# Designing a minibinder against SsuB

The target was the bacterial aliphatic sulfonates import ATP-binding protein SsuB.

Target sequence: MSGARVRLEAVSIDLGGHTVLTDVSLDIPAGSFVAVVGPSGVGKTTLLRVLAGTVAALAGRIRIERPGDGSTPQIAFVFQEPRLLPWLRTWENVALDAPGASAAERRQRAEAALAAVHLPERVFTAWPRQLSGGMAQRVALARALVTEPDLLLLDEPFSAVDALTRLRLQDYLLELWERFGFTAMLVTHDVEEAVYLADRVVLLGGKPATVREQFAIELPRPRDRGDARLAALRARILAALDAQLTDQTALTHA

Starting binder sequence: DLEEYYERELEKLYDLNLEEFGSKEEAFEEIIEKFEEADKSDNPSEEEKEMFLRILERLREKIER

Computed backbone of the complex, before any changes:
């Protein structure tokens, strides 16, 4: 499985009569991991939605292309909340999105996806209310992965879990990305998470928002969260983000 | 909206059941059986139960068209 290449060319998006994103251009190589950061409410989720096809662009062009024959890429979305159906068992939630001609094949794929996110077999038959937040989020990852995506879109996927679980989920996501080769785009407000996970960090800013800066993360994997070079990149990106907030506040209170 | 999301997901389940069973009645009954199984295990909250019943009624109306 190879990832999709994602290209945005001067994309603008309106919601409710207001331009949210303007003149957004990005070129995301197949199989790369991109993180998007920016102020709260700047339009990060809207960017993911337009790539998922649930929001239409007002202007510009979006191309999401599988390598090879140009067939339609498979796009999967991981929400901030796991959104598991409470009256279905864990494996049944995953099987809803599984490919396969028969129910038995879809179940087999669902259970394989759950195993890939390191959930024990006893969890497969549990209902969502019986799951910890970290387990529920791994089920949501399995549900996205079972579709065999070319592009995985993640909207603050680890924000609702405790700090230790968050670090573990980050490592699981990298393992899956390396193993399955999909392109990943992750929206987060956590700059440390962005620098730990991504090949490139994209800073959205402004009102309406556009790409303000892109930071190449030229650190080999596996990365050590204590690496001074990672800390330096984090500090540089935080400074850029703070400059966005300072400009925004000055314009509001001038 | 969460309820709209769950409704679309239950429509997927109905379509999968229809492919497997070949009968609208059986496809729909399987959804009810899943809910009843979960309810016996005291898993859905009262709010989730009420949401399911609203979705189920809307799904029944769509199927009967």
């Amino acid at each position: 499985m190879s990832g999709a290449r994602v290209r945005l060319e001067a994309v603008s998006i309106d919601l409710g009569g207001h331009t949210v994103l303007t003149d957004v251009s990005l070129d995301i190589p197949a199989g790369s991991f991109v993180a998007v950061v920016g102020p709260s409410g700047v339009g990060k989720t809207t960017l993911l939605r337009v790539l998922a096809g649930t929001v239409a662009a007002l202007a510009g062009r979006i191309r999401i292309e599988r390598p090879g024959d140009g067939s339609t890429p498979q796009i999967a979305f991981v929400f901030q909340e796991p959104r598991l159906l409470p009256w279905l068992r864990t494996w049944e939630n995953v099987a809803l999105d599984a490919p396969g001609a028969s129910a038995a094949e879809r179940r087999q794929r669902a259970e394989a996806a759950l195993a890939a996110v390191h959930l024990p077999e006893r969890v497969f038959t549990a209902w969502p209310r019986q799951l910890s937040g970290g387990m529920a989020q791994r089920v949501a990852l399995a549900r996205a992965l079972v579709t065999e995506p070319d592009l995985l879109l993640l909207d603050e996927p680890f924000s609702a879990v405790d700090a230790l679980t968050r670090l573990r989920l980050q490592d699981y996501l990298l393992e899956l990305w390396e193993r399955f080769g999909f392109t990943a785009m992750l929206v987060t407000h956590d700059v440390e998470e962005a620098v730990y996970l991504a090949d490139r960090v994209v800073l959205l800013g402004g009102k309406p928002a556009t790409v303000r800066e892109q930071f190449a993360i030229e650190l080999p994997r596996p990365r050590d969260r204590g690496d001074a070079r990672l800390a330096a990149l984090r500090a540089r990106i935080l400074a850029a983000l703070d400059a966005q907030l300072t400009d925004q506040t000055a314009l509001t209170h001038a | 909206d969460l309820e709209e999301y769950y409704e679309r997901e239950l429509e997927k389940l109905y379509d999968l059941n229809l492919e497997e069973f070949g009968s609208k009645e059986e496809a729909f009954e399987e959804i009810i059986e899943k809910f009843e199984e979960a309810d016996k295990s005291d898993n859905p909250s009262e709010e989730e139960k009420e949401m399911f019943l609203r979705i189920l009624e809307r799904l029944r109306e769509k199927i009967e068209r």

All structures and binding effects here, however plausible, are computed predictions and were never measured.

## 1. Binder position 5

In this model, Tyr5 to Phe appeared to leave the binder no better or worse at binding the target. The new ring, in the first helix, still lay against target Phe79 and Arg83, and it touched target Arg143 where the hydroxyl had made a hydrogen bond. Binder Glu9 also lost its salt bridge to Arg143. Those polar links seemed dispensable, and the starting design remained the running best.

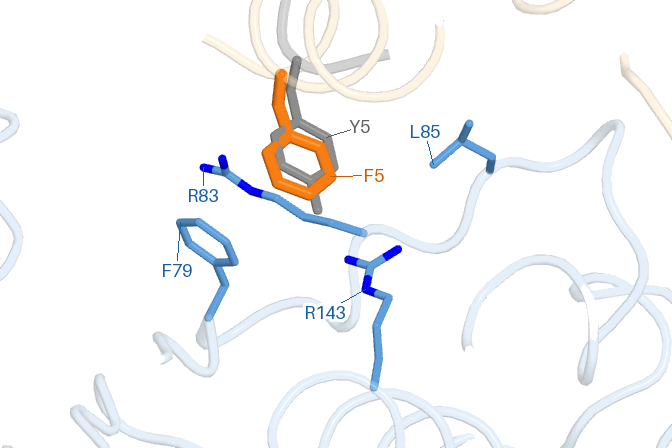
Tyr5 to Phe beside target Phe79, Arg83 and Arg143, with the old side chain gray, the new one orange and target residues blue. Only one of the repeated predictions is pictured each time, with dashes for its possible hydrogen bonds; the text goes by what most predictions agree on, which may be fewer bonds.

## 2. Binder positions 5 and 6

Tyr5 to Asp with Tyr6 to Trp read as a probable loss in predicted affinity. Asp5 formed a salt bridge with target Arg83 but left Phe79 and Arg143. Trp6 stayed on the target's Leu85–Pro86–Trp87 loop while losing both the packing and the backbone hydrogen bond to Leu84. The new bridge apparently did not cover the losses, and the pair was dropped.

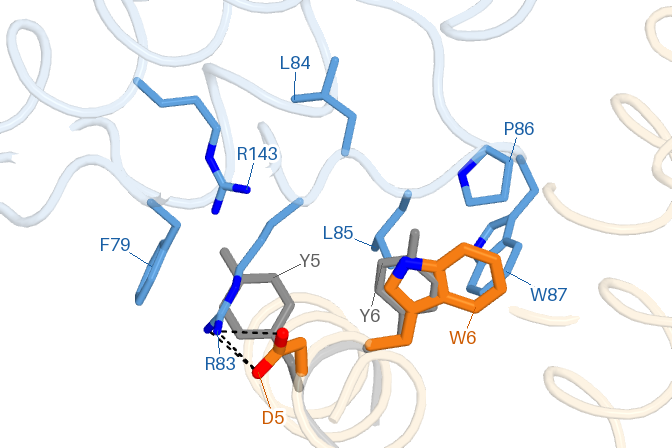
Tyr5 to Asp and Tyr6 to Trp, with target Phe79, Arg83 to Trp87, and Arg143.

## 3. Binder positions 9, 37, 45 and 52

Had Glu9 to Trp, Glu37 to Tyr, Ser45 to Ala and Phe52 to Met gone ahead, the running best would have been by far the better predicted binder. Trp9 reached target Leu96 and Asp97 but gave up the salt bridge to Arg143. Tyr37, in the second helix, kept target Trp127 but could not pair with Arg89. Ala45 only grazed target Arg129, as serine had, and Met52 stayed on Trp87. The lost charge pairs were plausible causes, though no edit was isolated. None was kept.

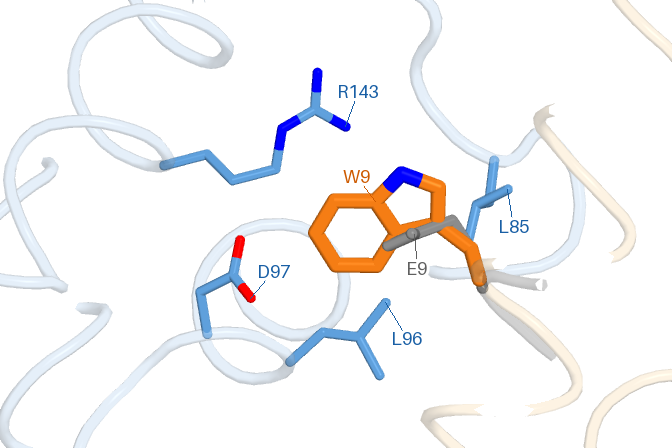
Glu9 to Trp among target Leu85, Leu96, Asp97 and Arg143.

## 4. Binder positions 9, 10, 12 and 16

This step examined Glu9 to Arg, Leu10 to Tyr, Lys12 to Leu and Leu16 to Tyr. Predicted binding was diminished. Arg9 paired with target Asp97 but sat near the similarly charged Arg143, while Leu12 traded lysine's bridge to Asp97 for contact with Leu96. Tyr10 kept the same partners, and Tyr16 added a hydrogen bond to the backbone of target Leu96. These mixed changes pointed to no single cause, and the set was discarded.

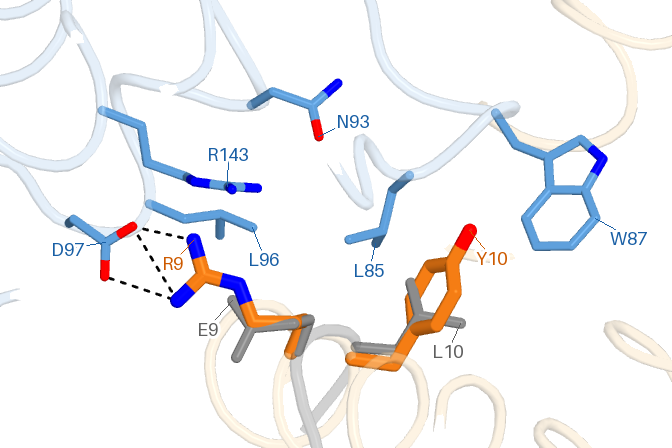
Glu9 to Arg and Leu10 to Tyr near target Leu85, Trp87, Asp97 and Arg143.

## 5. Binder positions 5 and 44

Computed affinity after Tyr5 to Gln and Pro44 to Gln stood about level with that of the running best. Gln5 left target Phe79 and Arg143 but hydrogen-bonded to Arg83. Gln44, in the loop after the second helix, bonded to target Trp87 and, through backbone, to Arg129. The new bonds may have offset the lost ring. Neither edit was carried forward.

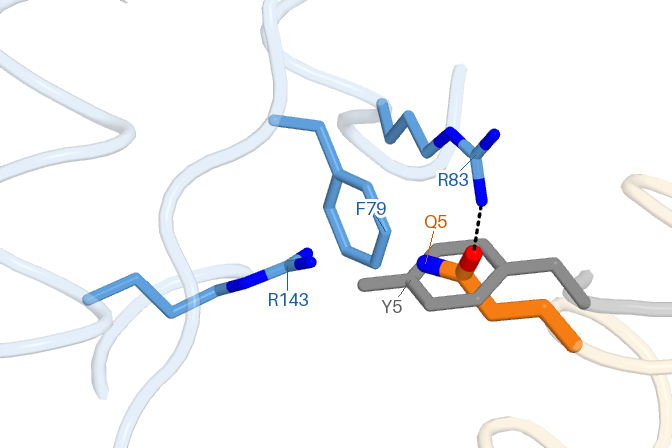
Tyr5 to Gln with target Phe79, Arg83 and Arg143.

## 6. Binder positions 6 and 45

Within the binder, Tyr6 to Phe and Ser45 to Asp did not appreciably alter predicted affinity. Phe6 lost the hydrogen bond to the backbone of target Leu84 but lay along Arg83 through Trp87. Asp45 gained a salt bridge to target Arg129, which may have been worth little at the edge of the site, where water competes for charges. The running best stood.

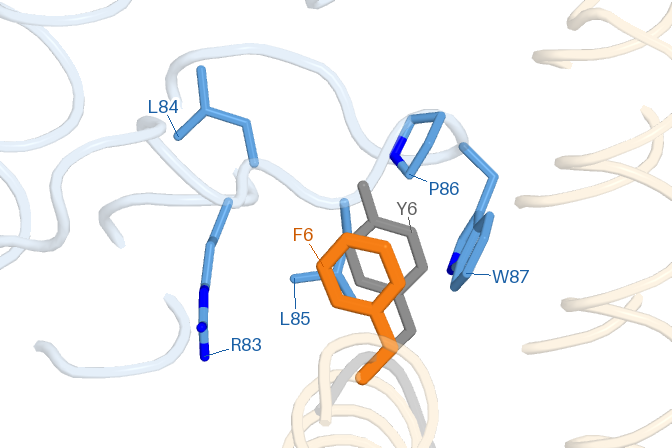
Tyr6 to Phe against target Arg83 through Trp87.

## 7. Binder positions 6 and 9

In the model, Tyr6 to Phe with Glu9 to Tyr appeared to leave binding much as it was. Phe6 sat as in the previous step. Tyr9 lost the bridge to target Arg143 but covered Leu85 and Leu96 and hydrogen-bonded to Asp97. A ring could evidently fit here, perhaps helped by a hydroxyl that suited the nearby acid. The pair was not adopted.

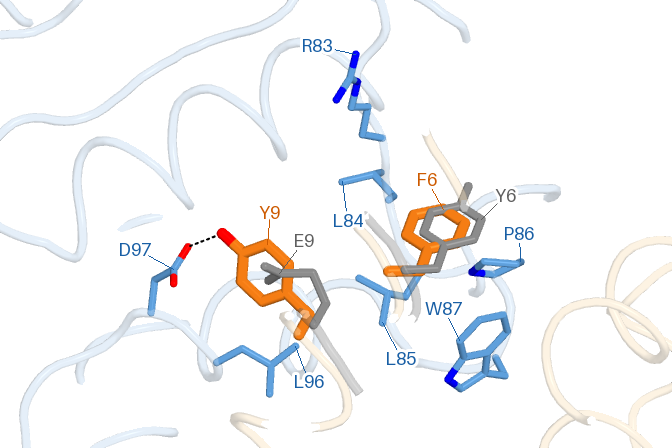
Tyr6 to Phe and Glu9 to Tyr, with target Arg83 through Trp87, Leu96 and Asp97.

## 8. Binder positions 20 and 52

The reading on Glu20 to Asn with Phe52 to Leu was a probable drop in modelled affinity. Glu20 had only brushed target Ala103, and Asn20 made no lasting contact. Leu52, in the third helix, still met target Trp87. A smaller, nonaromatic side chain may have fitted that indole less well, but the contacts did not settle it. Both edits were dropped.

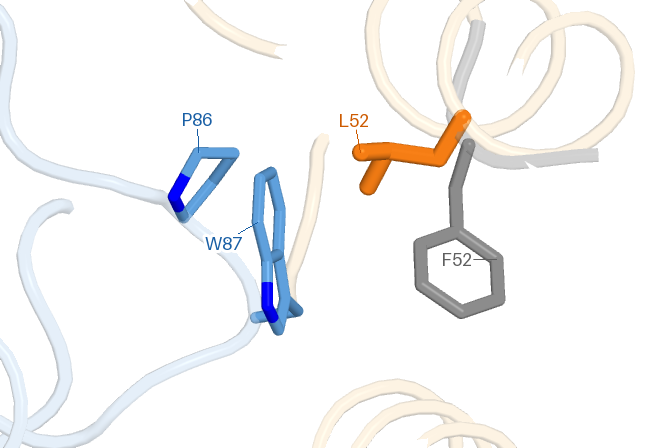
Phe52 to Leu beside target Pro86 and Trp87.

## 9. Binder position 43

With Asn43 to Met in place, the running best was outperformed as a predicted binder. This loop residue kept its contact with target Trp127 and its backbone hydrogen bond to Arg129, and now also reached Gln130. The longer, nonpolar side chain probably covered this surface better than an amide could. The variant became the running best.

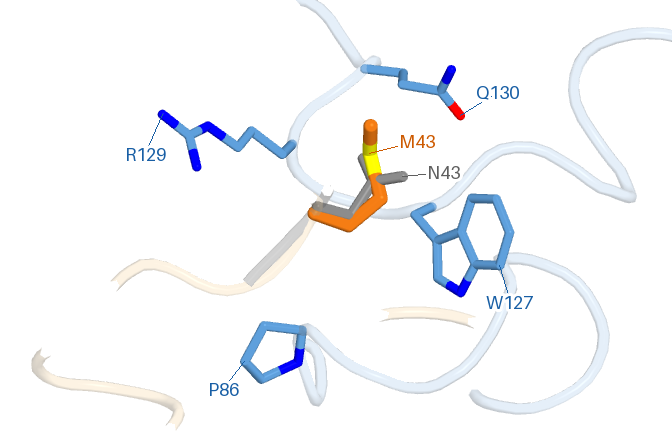
Asn43 to Met with target Pro86, Trp127, Arg129 and Gln130.

## 10. Binder positions 9 and 13

Here Glu9 to Phe and Leu13 to Trp were examined. Predicted binding was greatly diminished. Phe9 touched target Leu85, Leu96 and Arg143 but had no polar group to offer. Trp13 met target Leu88 and Leu96, as leucine had, while binder Leu10 came away from Leu85. The added bulk may have crowded this leucine patch, and neither edit was kept.

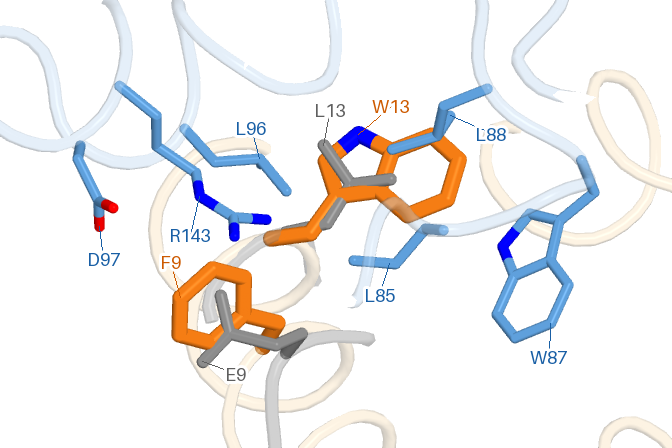
Glu9 to Phe and Leu13 to Trp near target Leu85, Leu88, Leu96 and Arg143.

## 11. Binder position 16

Modelled affinity after Leu16 to Gln stood roughly level with that of the running best. Glutamine stayed against target Arg106 and exchanged packing on Leu96 for a hydrogen bond to its backbone. The position seemed to accept either chemistry, and leucine was retained.

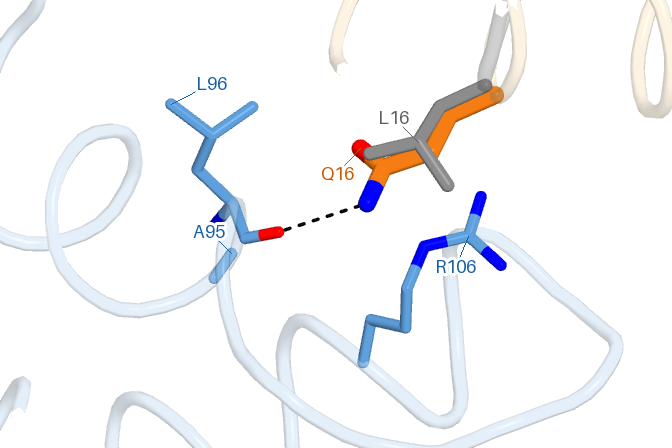
Leu16 to Gln beside target Ala95, Leu96 and Arg106.

## 12. Binder positions 6 and 10

Together, Tyr6 to Phe and Leu10 to Met increased the binder's predicted affinity. Phe6 gave up target Trp87 and the bond to the Leu84 backbone, and settled against Arg83 through Pro86. Met10 touched target Leu85 and Trp87, like the leucine before it. Phe6 had brought no gain in earlier pairings, which hinted that flexible methionine improved the fit, though it was never tried alone. Both edits entered the running best.

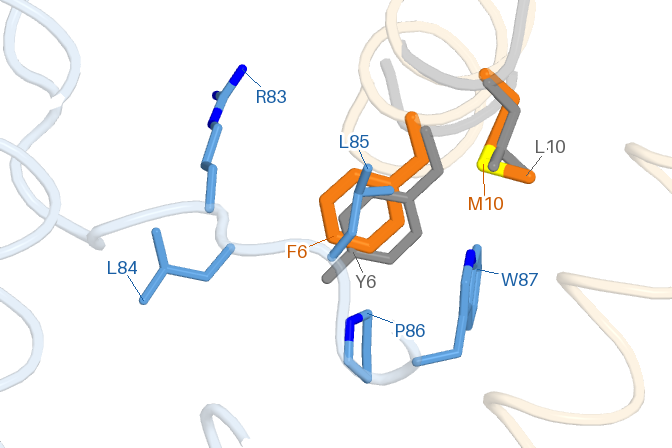
Tyr6 to Phe and Leu10 to Met along target Arg83 through Trp87.

## 13. Binder positions 10, 13, 20 and 34

In this model, Met10 to Phe, Leu13 to Pro, Glu20 to Met and Lys34 to Leu appeared to leave the binder far worse at binding. The variant could not be placed reliably on the target, so its contacts were unknown. Proline tends to break a helix, and it replaced a residue resting on target Leu88 and Leu96. Leu34 could not have kept lysine's salt bridge to target Glu92. Either might have contributed, and the set was rejected.

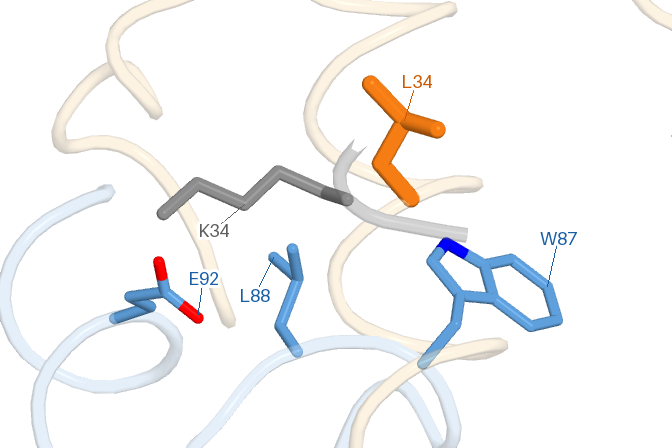
Lys34 to Leu near target Trp87, Leu88 and Glu92, with the variant laid onto the earlier design's pose.

## 14. Binder positions 9, 21, 42 and 44

Glu9 to Lys, Phe21 to Leu, Asp42 to Gly and Pro44 to Leu read as a probable gain in predicted affinity. Glu9 had sat near the like charge of target Asp97, whereas Lys9 formed a salt bridge with it and touched Leu85. Leu44 lay on target Pro86 and Trp87, and binder Ile55 also reached Trp87. Position 21 had no stable target contact before or after.

There were costs: Gly42 and Met43 lost backbone bonds to target Arg129, and binder Leu16 left the interface. The charge reversal and fuller cover of Trp87 were plausible sources of the gain, though neither was isolated. All four edits were carried forward.

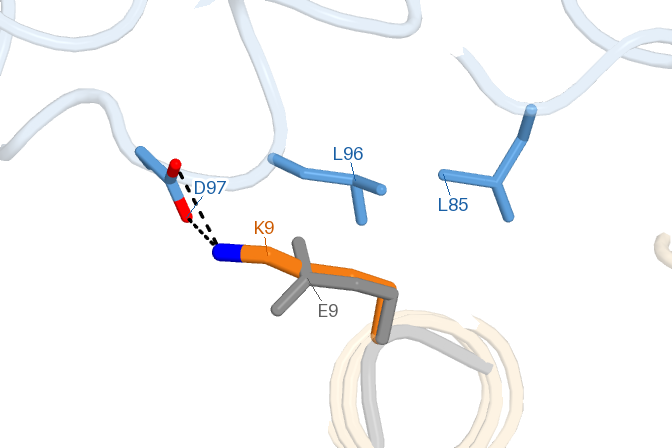
Glu9 to Lys with target Leu85, Leu96 and Asp97.

## 15. Binder position 37

Had Glu37 to Leu gone ahead, the running best would have been much the stronger predicted binder. Glutamate had paired with target Arg89 and rested on Trp127, and leucine did neither. Contacts shifted elsewhere too, with binder Phe6, Lys9 and Lys34 leaving target Pro86, Leu85 and Leu88, respectively. This lone edit suggested that the salt bridge helped hold the binder in register, consistent with step 3. Glu37 stayed.

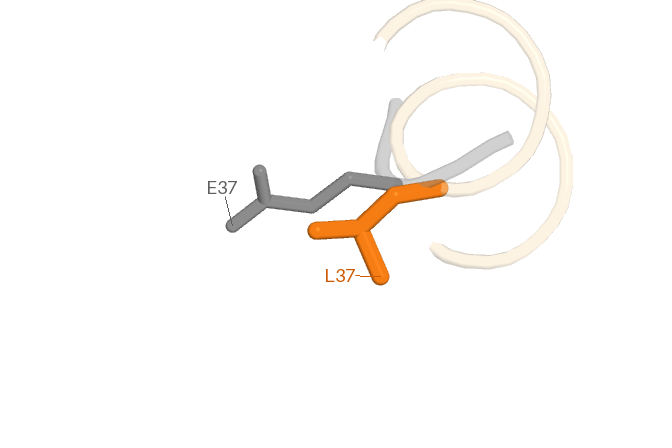
Glu37 to Leu, with the old binder laid onto the new pose and no target residue close enough to be drawn.

## 16. Binder positions 38 and 48

This step examined Ala38 to Glu and Glu48 to Asp. Computed binding was diminished. Ala38 had nestled against target Trp87 and Trp127. Glu38 gained Pro86 and a salt bridge to Arg129 but lost Trp127, while the shorter Asp48 no longer reached Pro86. Binder Phe6, Lys9 and Lys34 lost the same contacts as in step 15. A larger, charged residue at 38 may have displaced the binder, though the edits were not separated. Neither was kept.

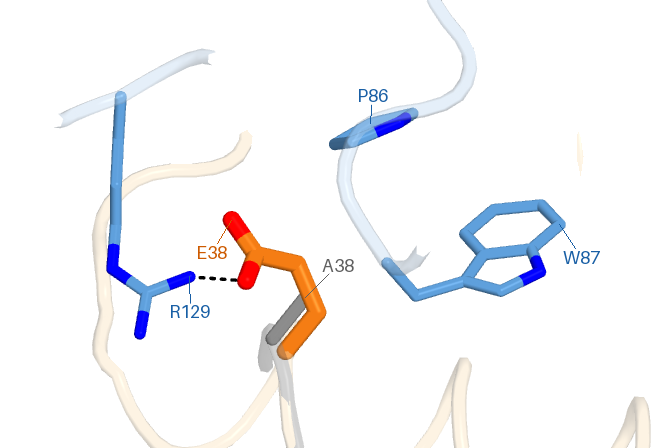
Ala38 to Glu near target Pro86, Trp87 and Arg129, with the old binder laid onto the new pose.

## The resulting design

The best design came from step 14. It had a confidently modelled interface and was predicted to bind far better than the start. It carried Tyr6 to Phe, Glu9 to Lys, Leu10 to Met, Phe21 to Leu, Asp42 to Gly, Asn43 to Met and Pro44 to Leu.

Final binder sequence: DLEEYFERKMEKLYDLNLEELGSKEEAFEEIIEKFEEADKSGMLSEEEKEMFLRILERLREKIER

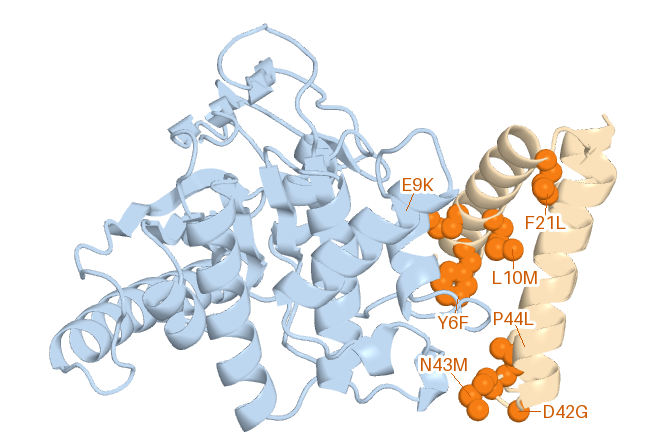
The whole final complex, with the target pale blue, the binder pale orange and side chains that differ from the start as orange spheres.

## What this target wants

The predictions favored nonpolar cover for the target loop from Leu84 to Leu88, especially Trp87. Binder Phe6, Met10, Leu13, Phe35, Ala38, Leu44, Phe52 and Ile55 supplied it, and Met43 extended the cover to target Trp127 and Gln130.

Around that patch, they favored complementary charges: binder Glu37 for target Arg89, Lys34 for Glu92 and Lys9 for Asp97. Glu37 had the clearest support, while arginine at 9 appeared only in a weaker combination. Binder positions 5 and 16 tolerated glutamine.

The predictions argued against removing the acid at binder position 37 and, less firmly because those edits came in groups, against Trp or Phe at 9, Trp or Pro at 13, a large charged residue at 38 and loss of the ring at 52. New salt bridges to target Arg83 or Arg129 came with no predicted gain.